Target, the DUF6935 domain-containing protein from Eubacteriales: MTESFTFDTIPENSTQLEGMLQLSTPFETAALSVLVFCHYEKNAEETFEMIDRLKGPAPLSNFDKQFLNERLKGKEYKPFSFFEGATPSNNYTPDKPYRISVSDNPYSYTNEGYATVYLKSNGADSPRPITLRQKGDKWYLWQISFLSDIKLPAKDDAWS
Starting design, a 94-residue minibinder: MLTKEEKEFLEEMEDFFEDAMEYAAEIKKNPDDEDSLEAAEYVYNLTAQILEMMNAFDEANDPGDDIKEMIEQLEDKKEELLFFIRFKKKKRRR

Predicted complex (target, then binder):
Amino acid sequence: MTESFTFDTIPENSTQLEGMLQLSTPFETAALSVLVFCHYEKNAEETFEMIDRLKGPAPLSNFDKQFLNERLKGKEYKPFSFFEGATPSNNYTPDKPYRISVSDNPYSYTNEGYATVYLKSNGADSPRPITLRQKGDKWYLWQISFLSDIKLPAKDDAWS
Amino acid sequence: MLTKEEKEFLEEMEDFFEDAMEYAAEIKKNPDDEDSLEAAEYVYNLTAQILEMMNAFDEANDPGDDIKEMIEQLEDKKEELLFFIRFKKKKRRR
């Protein structure tokens, strides 16, 4: 199953994010999580504060932040790569408004209370996983696995 | 025997497994950090989640030896993490 989401803007802080929070489905929370990471290039600390809101009862640890910084510092294009129109050849500049698709498979719900759904990057050959965790009627960001092995933009590829 | 969708699932699981191993490597670099126990418990749970999905796929499709090797490697890592967790808990009680 595939669901698409369209966003007019990238939230810049927790106040703006609050007006966008529904967290009603794993698909919705996954899409919003990727969008929030697009702010990392402008302000990593504000982005982590927003991600903590999406993670709810399980905020980012120091290891989480160190891990994310290793994957994103100097590689801020990665979250944009999941949006329509963003390709290595255009340095991952997405179309406006921002549109992203999220998919599941027969194994997405194997773990009770969790959902692993998939994001297609225009810089990767296979979809990337992201895991959401249910609490009550809400789905919170649990595992961030989608930011590895995304092809360099053309401007940064020495062999392009 | 494997469909295009099944091959894609195996690639997704391989990426997920590699991501979990990179996270575990970061914990090992800072083993005395005060958050290292919570982080180790988190990645242990993550490896268990990946195993559940891979075992469900293996049971349904019987895709051959490659997934069984991945399952074995992940089981080994999960046991290493469990040993580390037990060691950390013993030290905290003192």

Everything said here about structure and binding comes from computation; none of it has been observed in an experiment.

The site on the target has three neighbouring parts. One is a helix running from Asn62 to Arg71, with Phe63 and Phe67 as its greasy surface and Glu70 and Arg71 as its charges. Next to it are strands carrying Tyr118, Arg128, Pro129, Trp142 and Gln143. Loops around Tyr107, Asn111, Pro127 and Ser145 complete the site.

The binder lays two helices across it. On helix 1, Phe9, Glu12 and Phe16 cover the loops and strands, Asp15 pairs with Arg128, Asp19 and Glu22 pair with Arg71, and Tyr23 and Ile27 reach Phe63. Helix 2 starts beside Phe63, passes Trp142 and Gln143 at Tyr42 and Leu46, and ends with Ala56, Phe57 and Asn61 around Tyr107. Each mutant below is compared with the working design at that point.

## Mutant 1: Ala56Leu

Ala56, late in helix 2, is a small residue resting on the target's Tyr107. The substitution puts a larger greasy side chain there. The mutant is predicted to bind far more weakly, so the working design stays as it is. The model finds no dependable placement for Leu56 on the target. Probably the extra bulk is hard to fit against Tyr107.

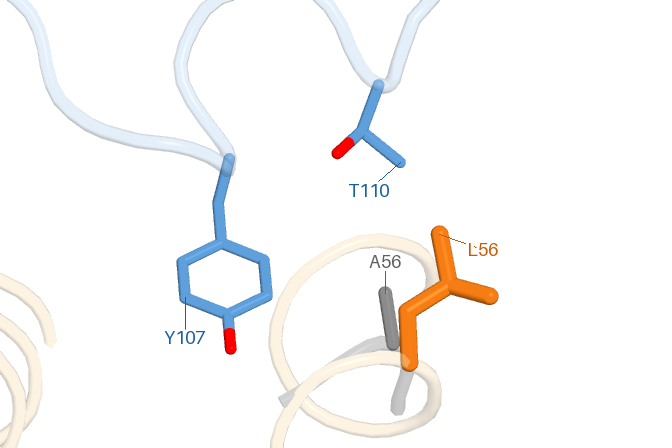
Ala56Leu laid onto the earlier design's pose, near Tyr107 and Thr110, with the old side chain gray, the new one orange and the target's residues blue. Here and below, any dashes link polar atoms that lie close in one sampled model; the text counts only contacts that most of the models share.

## Mutant 2: Glu12Met and Glu22Asp

Both residues are in helix 1. Glu12 lies on the target's Tyr118 and Pro127, while Glu22 touches Phe67 and forms a salt bridge with Arg71. This pair is predicted to bind more tightly, and it is carried forward. Met12 and Asp22 keep all of those contacts, although Phe16 and Asp19 lose theirs with Gln143. Methionine plausibly suits the nonpolar surface of Tyr118 and Pro127 better than a charge does, but the two substitutions are not separated.

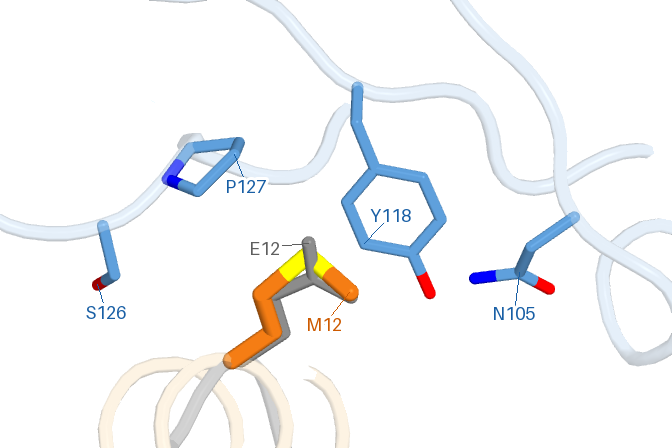
Glu12Met beside the target's Tyr118, Pro127, Asn105 and Ser126.

## Mutant 3: Glu52Met and Met53Phe

These neighbours sit in the second half of helix 2. Glu52 touches Asn111, and Met53 packs against Tyr107 and Thr116. With both replaced, binding is predicted to be far weaker, and the working design is kept. Neither new side chain has a reliable modelled position on the target. The stiffer, bulkier phenylalanine may fit poorly where methionine can flex, though either substitution could be responsible.

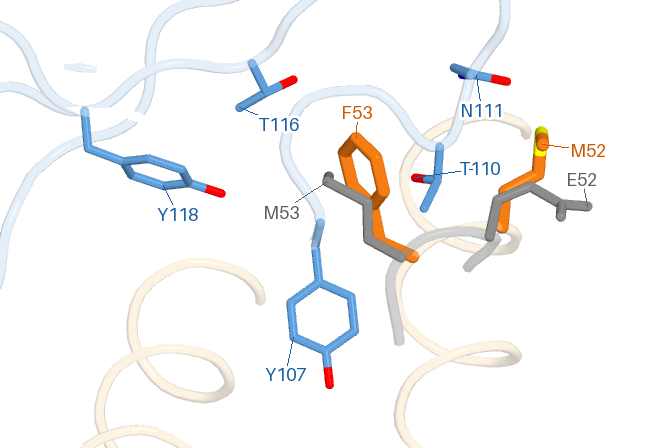
Glu52Met and Met53Phe near Tyr107, Asn111 and Thr116, with Thr110 and Tyr118 also drawn.

## Mutant 4: Asp35Gln

Asp35 opens helix 2. It touches Ser61 on the target, and its side chain hydrogen-bonds to the backbone of Asn62. The substitution removes the charge and lengthens the side chain. The mutant is predicted to bind more tightly and becomes the working design. Gln35 keeps the earlier contacts and adds Phe63 and a hydrogen bond to the side chain of Asn62. The likely reason is reach: a longer, neutral amide can meet more of this polar corner.

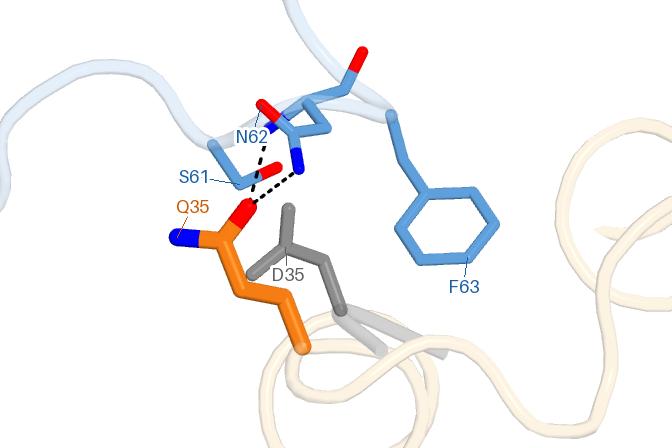
Asp35Gln facing Ser61, Asn62 and Phe63.

## Mutant 5: Phe16Trp and Gln49Ala

Phe16, in the middle of helix 1, packs against the target's Pro129 and Gln143. Gln49, in helix 2, touches Asn111 and Tyr114, and its backbone hydrogen-bonds to Asn111. Together the substitutions give a mutant predicted to bind far more weakly, and they are dropped. Neither residue is placed with confidence in the model. Tryptophan may be too large for the space phenylalanine fills, but the pair leaves the cause open.

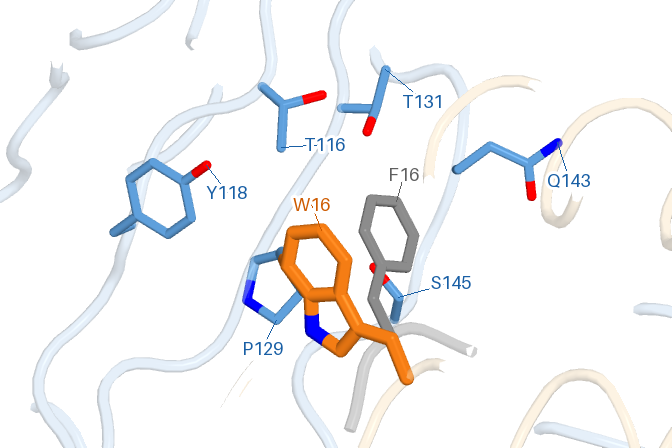
Phe16Trp near Pro129, Gln143 and Ser145, with Thr116, Tyr118 and Thr131 also drawn.

## Mutant 6: Glu11Val and Asn30Gly

Glu11 is at the edge of the interface, close to the target's Ser126 but hardly in contact. Asn30, in the loop between the helices, rests on Phe63. Predicted binding is about the same, so the working design does not change. Val11 stays at the same margin and Gly30 no longer has a lasting contact. Asp19 also loses its salt bridge with Arg71. Both original side chains are probably minor contributors, at least when changed together.

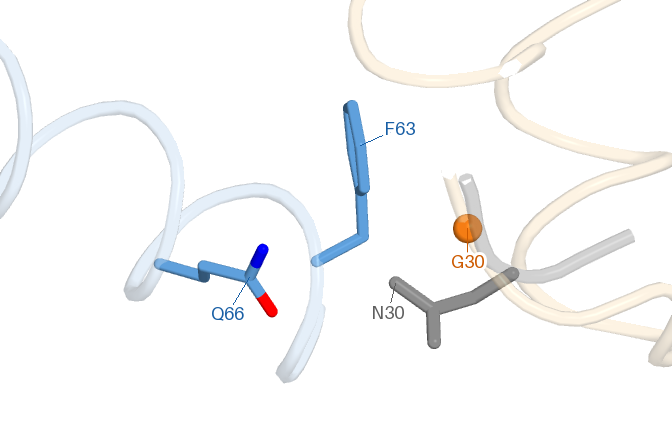
Asn30Gly near the target's Phe63 and Gln66.

## Mutant 7: Ile50Val

Ile50 is in helix 2 but has no steady contact with the target. Valine is slightly smaller and equally greasy. Even so, the mutant is predicted to bind far more weakly, and isoleucine stays. Val50 does not touch the target either, and Tyr42 even gains a hydrogen bond to the backbone of Ile144. The interface contacts do not explain this result.

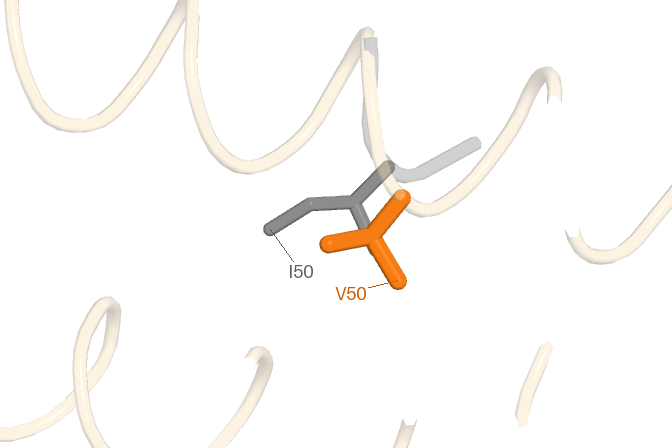
Ile50Val, with no target residue close enough to be drawn.

## Mutant 8: Glu26Phe

Glu26, near the end of helix 1, sits close to the target's Glu70, a like charge. The substitution replaces it with a large aromatic side chain. Predicted binding is about equal to that of the working design, which is kept. Phe26 packs against Phe63, Gln66, Phe67 and Glu70, but Asp19 loses its hydrogen bond to Ser148 and Gln35 loses the one to Asn62. The new greasy contact may be offset by those polar losses.

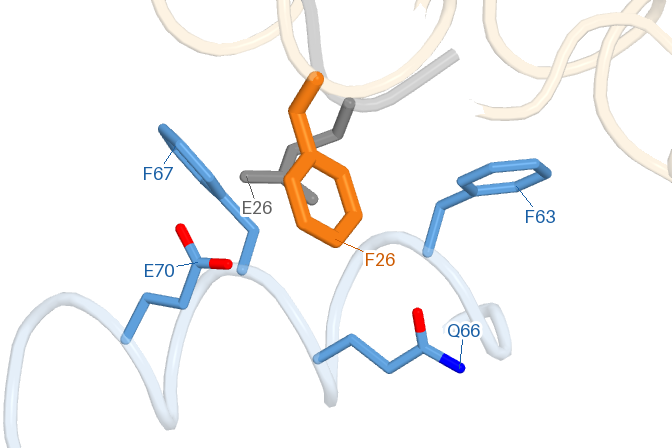
Glu26Phe beside Phe63, Gln66, Phe67 and Glu70 of the target.

## Mutant 9: Asp19Asn and Asp33Leu

Asp19, in helix 1, forms a salt bridge with Arg71, hydrogen-bonds to Ser148 and touches Ser145. Asp33, in the loop, packs on Phe63. This mutant is predicted to bind far more weakly and is not kept. Asn19 still hydrogen-bonds to Arg71 and Ser148, but without its charge. Leu33 has no steady contact with the target, and Ile27 comes away from Phe63. The weakening along Phe63 may matter, though the two substitutions cannot be told apart.

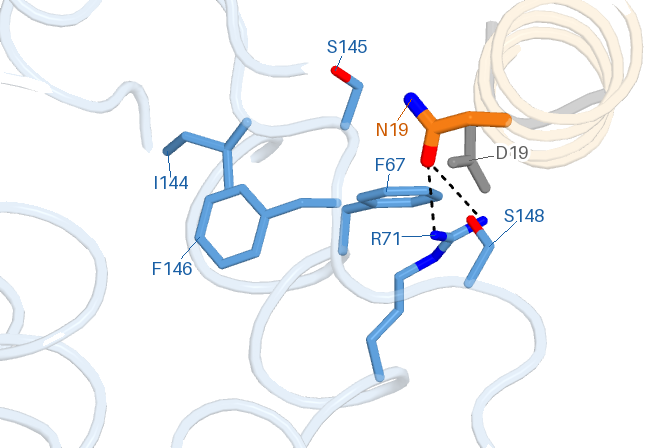
Asp19Asn near Arg71, Ser145 and Ser148, with Phe67, Ile144 and Phe146 also drawn.

## Mutant 10: Lys29His and Phe57Ala

Lys29, at the end of helix 1, is only marginally in reach of the target's Glu70. Phe57, late in helix 2, packs on Tyr107. The double mutant is predicted to bind far more weakly, leaving the working design in place. The model gives neither His29 nor Ala57 a trustworthy position. Losing the aromatic surface against Tyr107 is a plausible cause, but Lys29His is not ruled out.

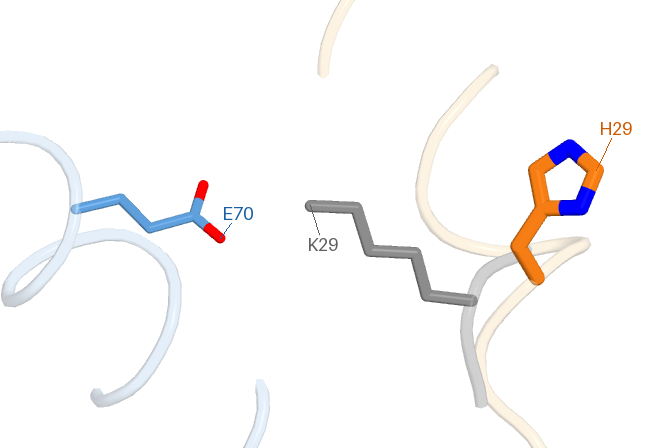
Lys29His laid onto the earlier design's pose, near the target's Glu70.

## Mutant 11: Glu18Asp and Lys29Leu

Glu18, on helix 1, lies near Asp149, another like-charge pair. Lys29 again sits at the margin near Glu70. Here too the prediction is far weaker binding, and both original residues remain. Asp18 moves clear of Asp149 and Leu29 touches nothing steadily. Elsewhere, Asp22 loses its salt bridge with Arg71 and Phe16 loses Gln143. Those losses may contribute, but the contacts do not show which substitution causes them.

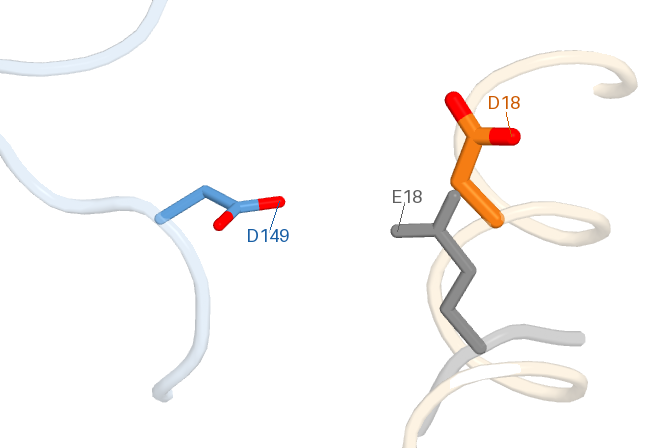
Glu18Asp near the target's Asp149.

## Mutant 12: Asp19Ser and Ile27Val

Asp19 has the contacts described above with Arg71, Ser145 and Ser148. Ile27, further along helix 1, packs on Phe63. With these substitutions, predicted binding is about the same, and the working design stands. Ser19 keeps only a hydrogen bond to Ser145, while Val27 still covers Phe63. Asn45, Leu46 and Gln49 all gain contact with Trp142, which may make up for the lost salt bridge.

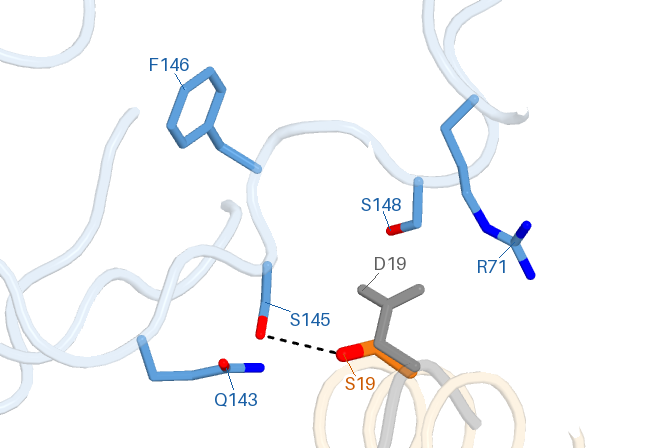
Asp19Ser near Arg71, Ser145 and Ser148, with Gln143 and Phe146 also drawn.

## Mutant 13: Glu11Ala and Gln35Ser

Glu11 is the marginal residue near Ser126. Gln35 touches Ser61 and Phe63 and hydrogen-bonds to both the backbone and the side chain of Asn62. The mutant is predicted to bind far more weakly, so neither substitution is kept. Ala11 remains marginal, while Ser35 barely reaches Phe63 and has lost its hydrogen bonds. Serine is probably too short for this corner, although Glu11Ala is changed at the same time.

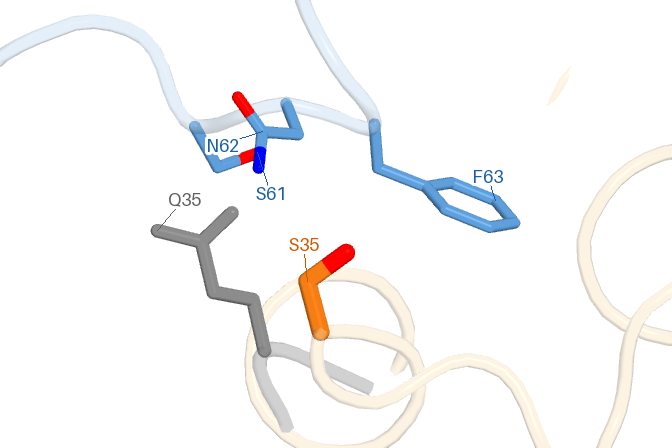
Gln35Ser facing Ser61, Asn62 and Phe63.

## Mutant 14: Leu46Phe

Leu46, in the middle of helix 2, packs on the target's Gln143. The substitution swaps it for a larger aromatic residue. Predicted binding falls far below that of the working design, which keeps leucine. The modelled Phe46 has no settled place on the target. The added size is the likeliest problem.

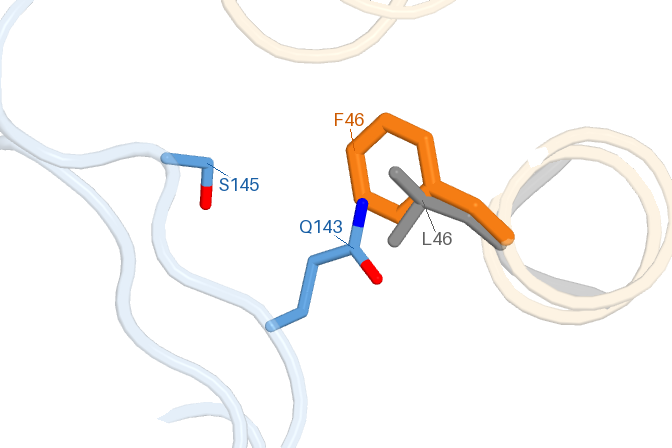
Leu46Phe near the target's Gln143 and Ser145.

## Mutant 15: Gln49Ile

Gln49 touches Asn111 and Tyr114, with a hydrogen bond from its backbone to Asn111. Isoleucine exchanges a polar side chain for a greasy one. The mutant is predicted to bind about as tightly as the working design, and it is not carried forward. Ile49 keeps both packing contacts and adds Trp142, but the backbone hydrogen bond is gone, as is Asp19's salt bridge with Arg71. Gains in greasy contact and losses in polar contact may roughly cancel.

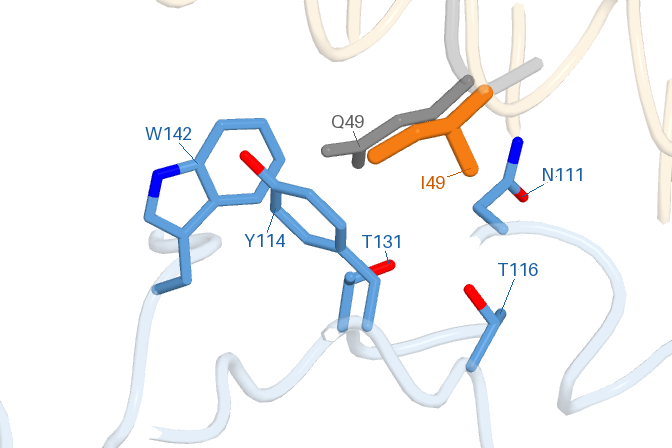
Gln49Ile near Asn111, Tyr114 and Trp142, with Thr116 and Thr131 also drawn.

## Mutant 16: Gln35Asn

Gln35 is tested alone here, with its contacts to Ser61, Asn62 and Phe63 as before. Asparagine has the same amide on a shorter side chain. The mutant is predicted to bind far more weakly, and glutamine stays. Asn35 only grazes the three target residues and makes no hydrogen bond to them, and Tyr23 loses its contacts with Asp64. Length, not just polarity, seems to matter at this position.

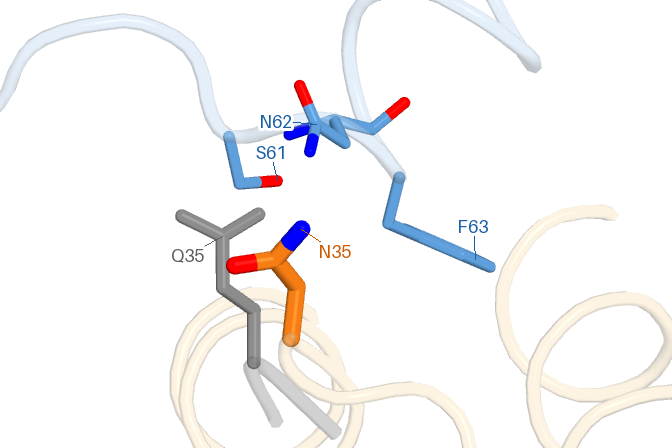
Gln35Asn facing Ser61, Asn62 and Phe63.

## Mutant 17: Asp33Val and Met53Trp

Asp33, in the loop, rests on Phe63, and Met53 packs on Tyr107 and Thr116. The substitutions make one greasy and the other much larger. This mutant is predicted to bind far more weakly and is set aside. The model cannot place either residue reliably. Tryptophan may be too bulky beside Tyr107, but Asp33Val could also contribute.

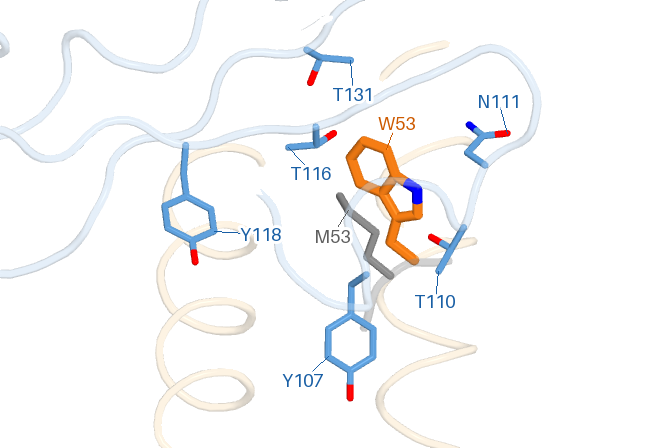
Met53Trp near Tyr107, Asn111 and Thr116, with Thr110, Tyr118 and Thr131 also drawn.

## Mutant 18: Glu26Phe and Tyr42His

Glu26 still faces Glu70, and Tyr42, in helix 2, packs on Trp142. The first substitution has been seen alone; the second is new. The pair is predicted to bind more tightly and is carried forward. Phe26 again covers Phe63, Gln66, Phe67 and Glu70. His42 stays on Trp142 and gains a hydrogen bond to Gln143. Since Glu26Phe alone makes little difference, His42 probably helps, either by itself or in combination with Phe26.

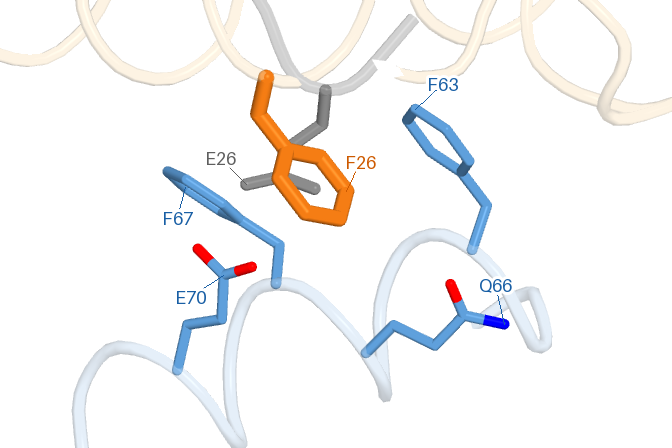
Glu26Phe beside Phe63, Gln66, Phe67 and Glu70 of the target.

## The final design

The last working design is the best overall. It carries Met12, Asp22, Phe26, Gln35 and His42, and is predicted to bind far more tightly than the starting design.

Final design: MLTKEEKEFLEMMEDFFEDAMDYAAFIKKNPDDEQSLEAAEHVYNLTAQILEMMNAFDEANDPGDDIKEMIEQLEDKKEELLFFIRFKKKKRRR

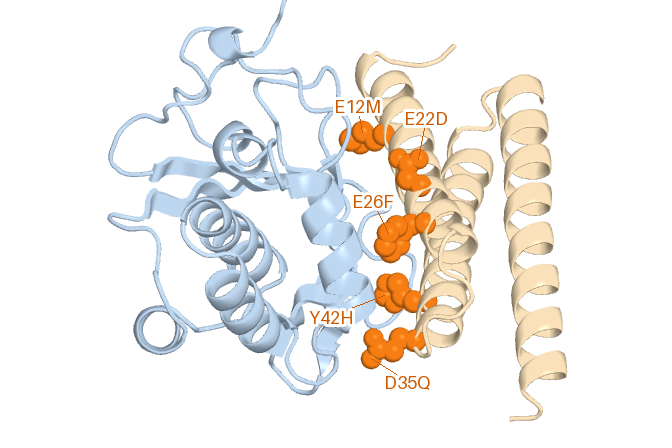
The whole final complex, with the target pale blue, the binder pale orange and the side chains that differ from the start shown as orange spheres.

## What this target wants from a binder

The predictions favor greasy side chains over the target's nonpolar patches. Phe16 serves Pro129, Met12 serves Tyr118 and Pro127, and Tyr23, Phe26 and Ile27 serve Phe63 and its surroundings. Phe26 is modelled as neutral alone and shows a gain only together with His42, an aromatic residue with a polar edge that suits Trp142 and Gln143.

Position 35 gives the clearest lesson: it wants a long, neutral, polar side chain. Glutamine is predicted to be better than aspartate and far better than asparagine, and serine also fails in a pair.

Acids facing Arg71 and Arg128 make sensible charge pairs, but the one at position 19 is not strictly required, since serine there, alongside Val27, is predicted to cost little.

Size needs care along helix 2. The predictions favor small Ala56 and medium Leu46 over larger replacements. Met53 looks similar, though its aromatic replacements were only tried in pairs. Position 49 accepts isoleucine. Phe57, Lys29 and Asp33 are best left alone, because every mutant that changes them is predicted to be far weaker, though always with a second substitution present. Ile50 is a reminder that a residue without target contacts can still matter.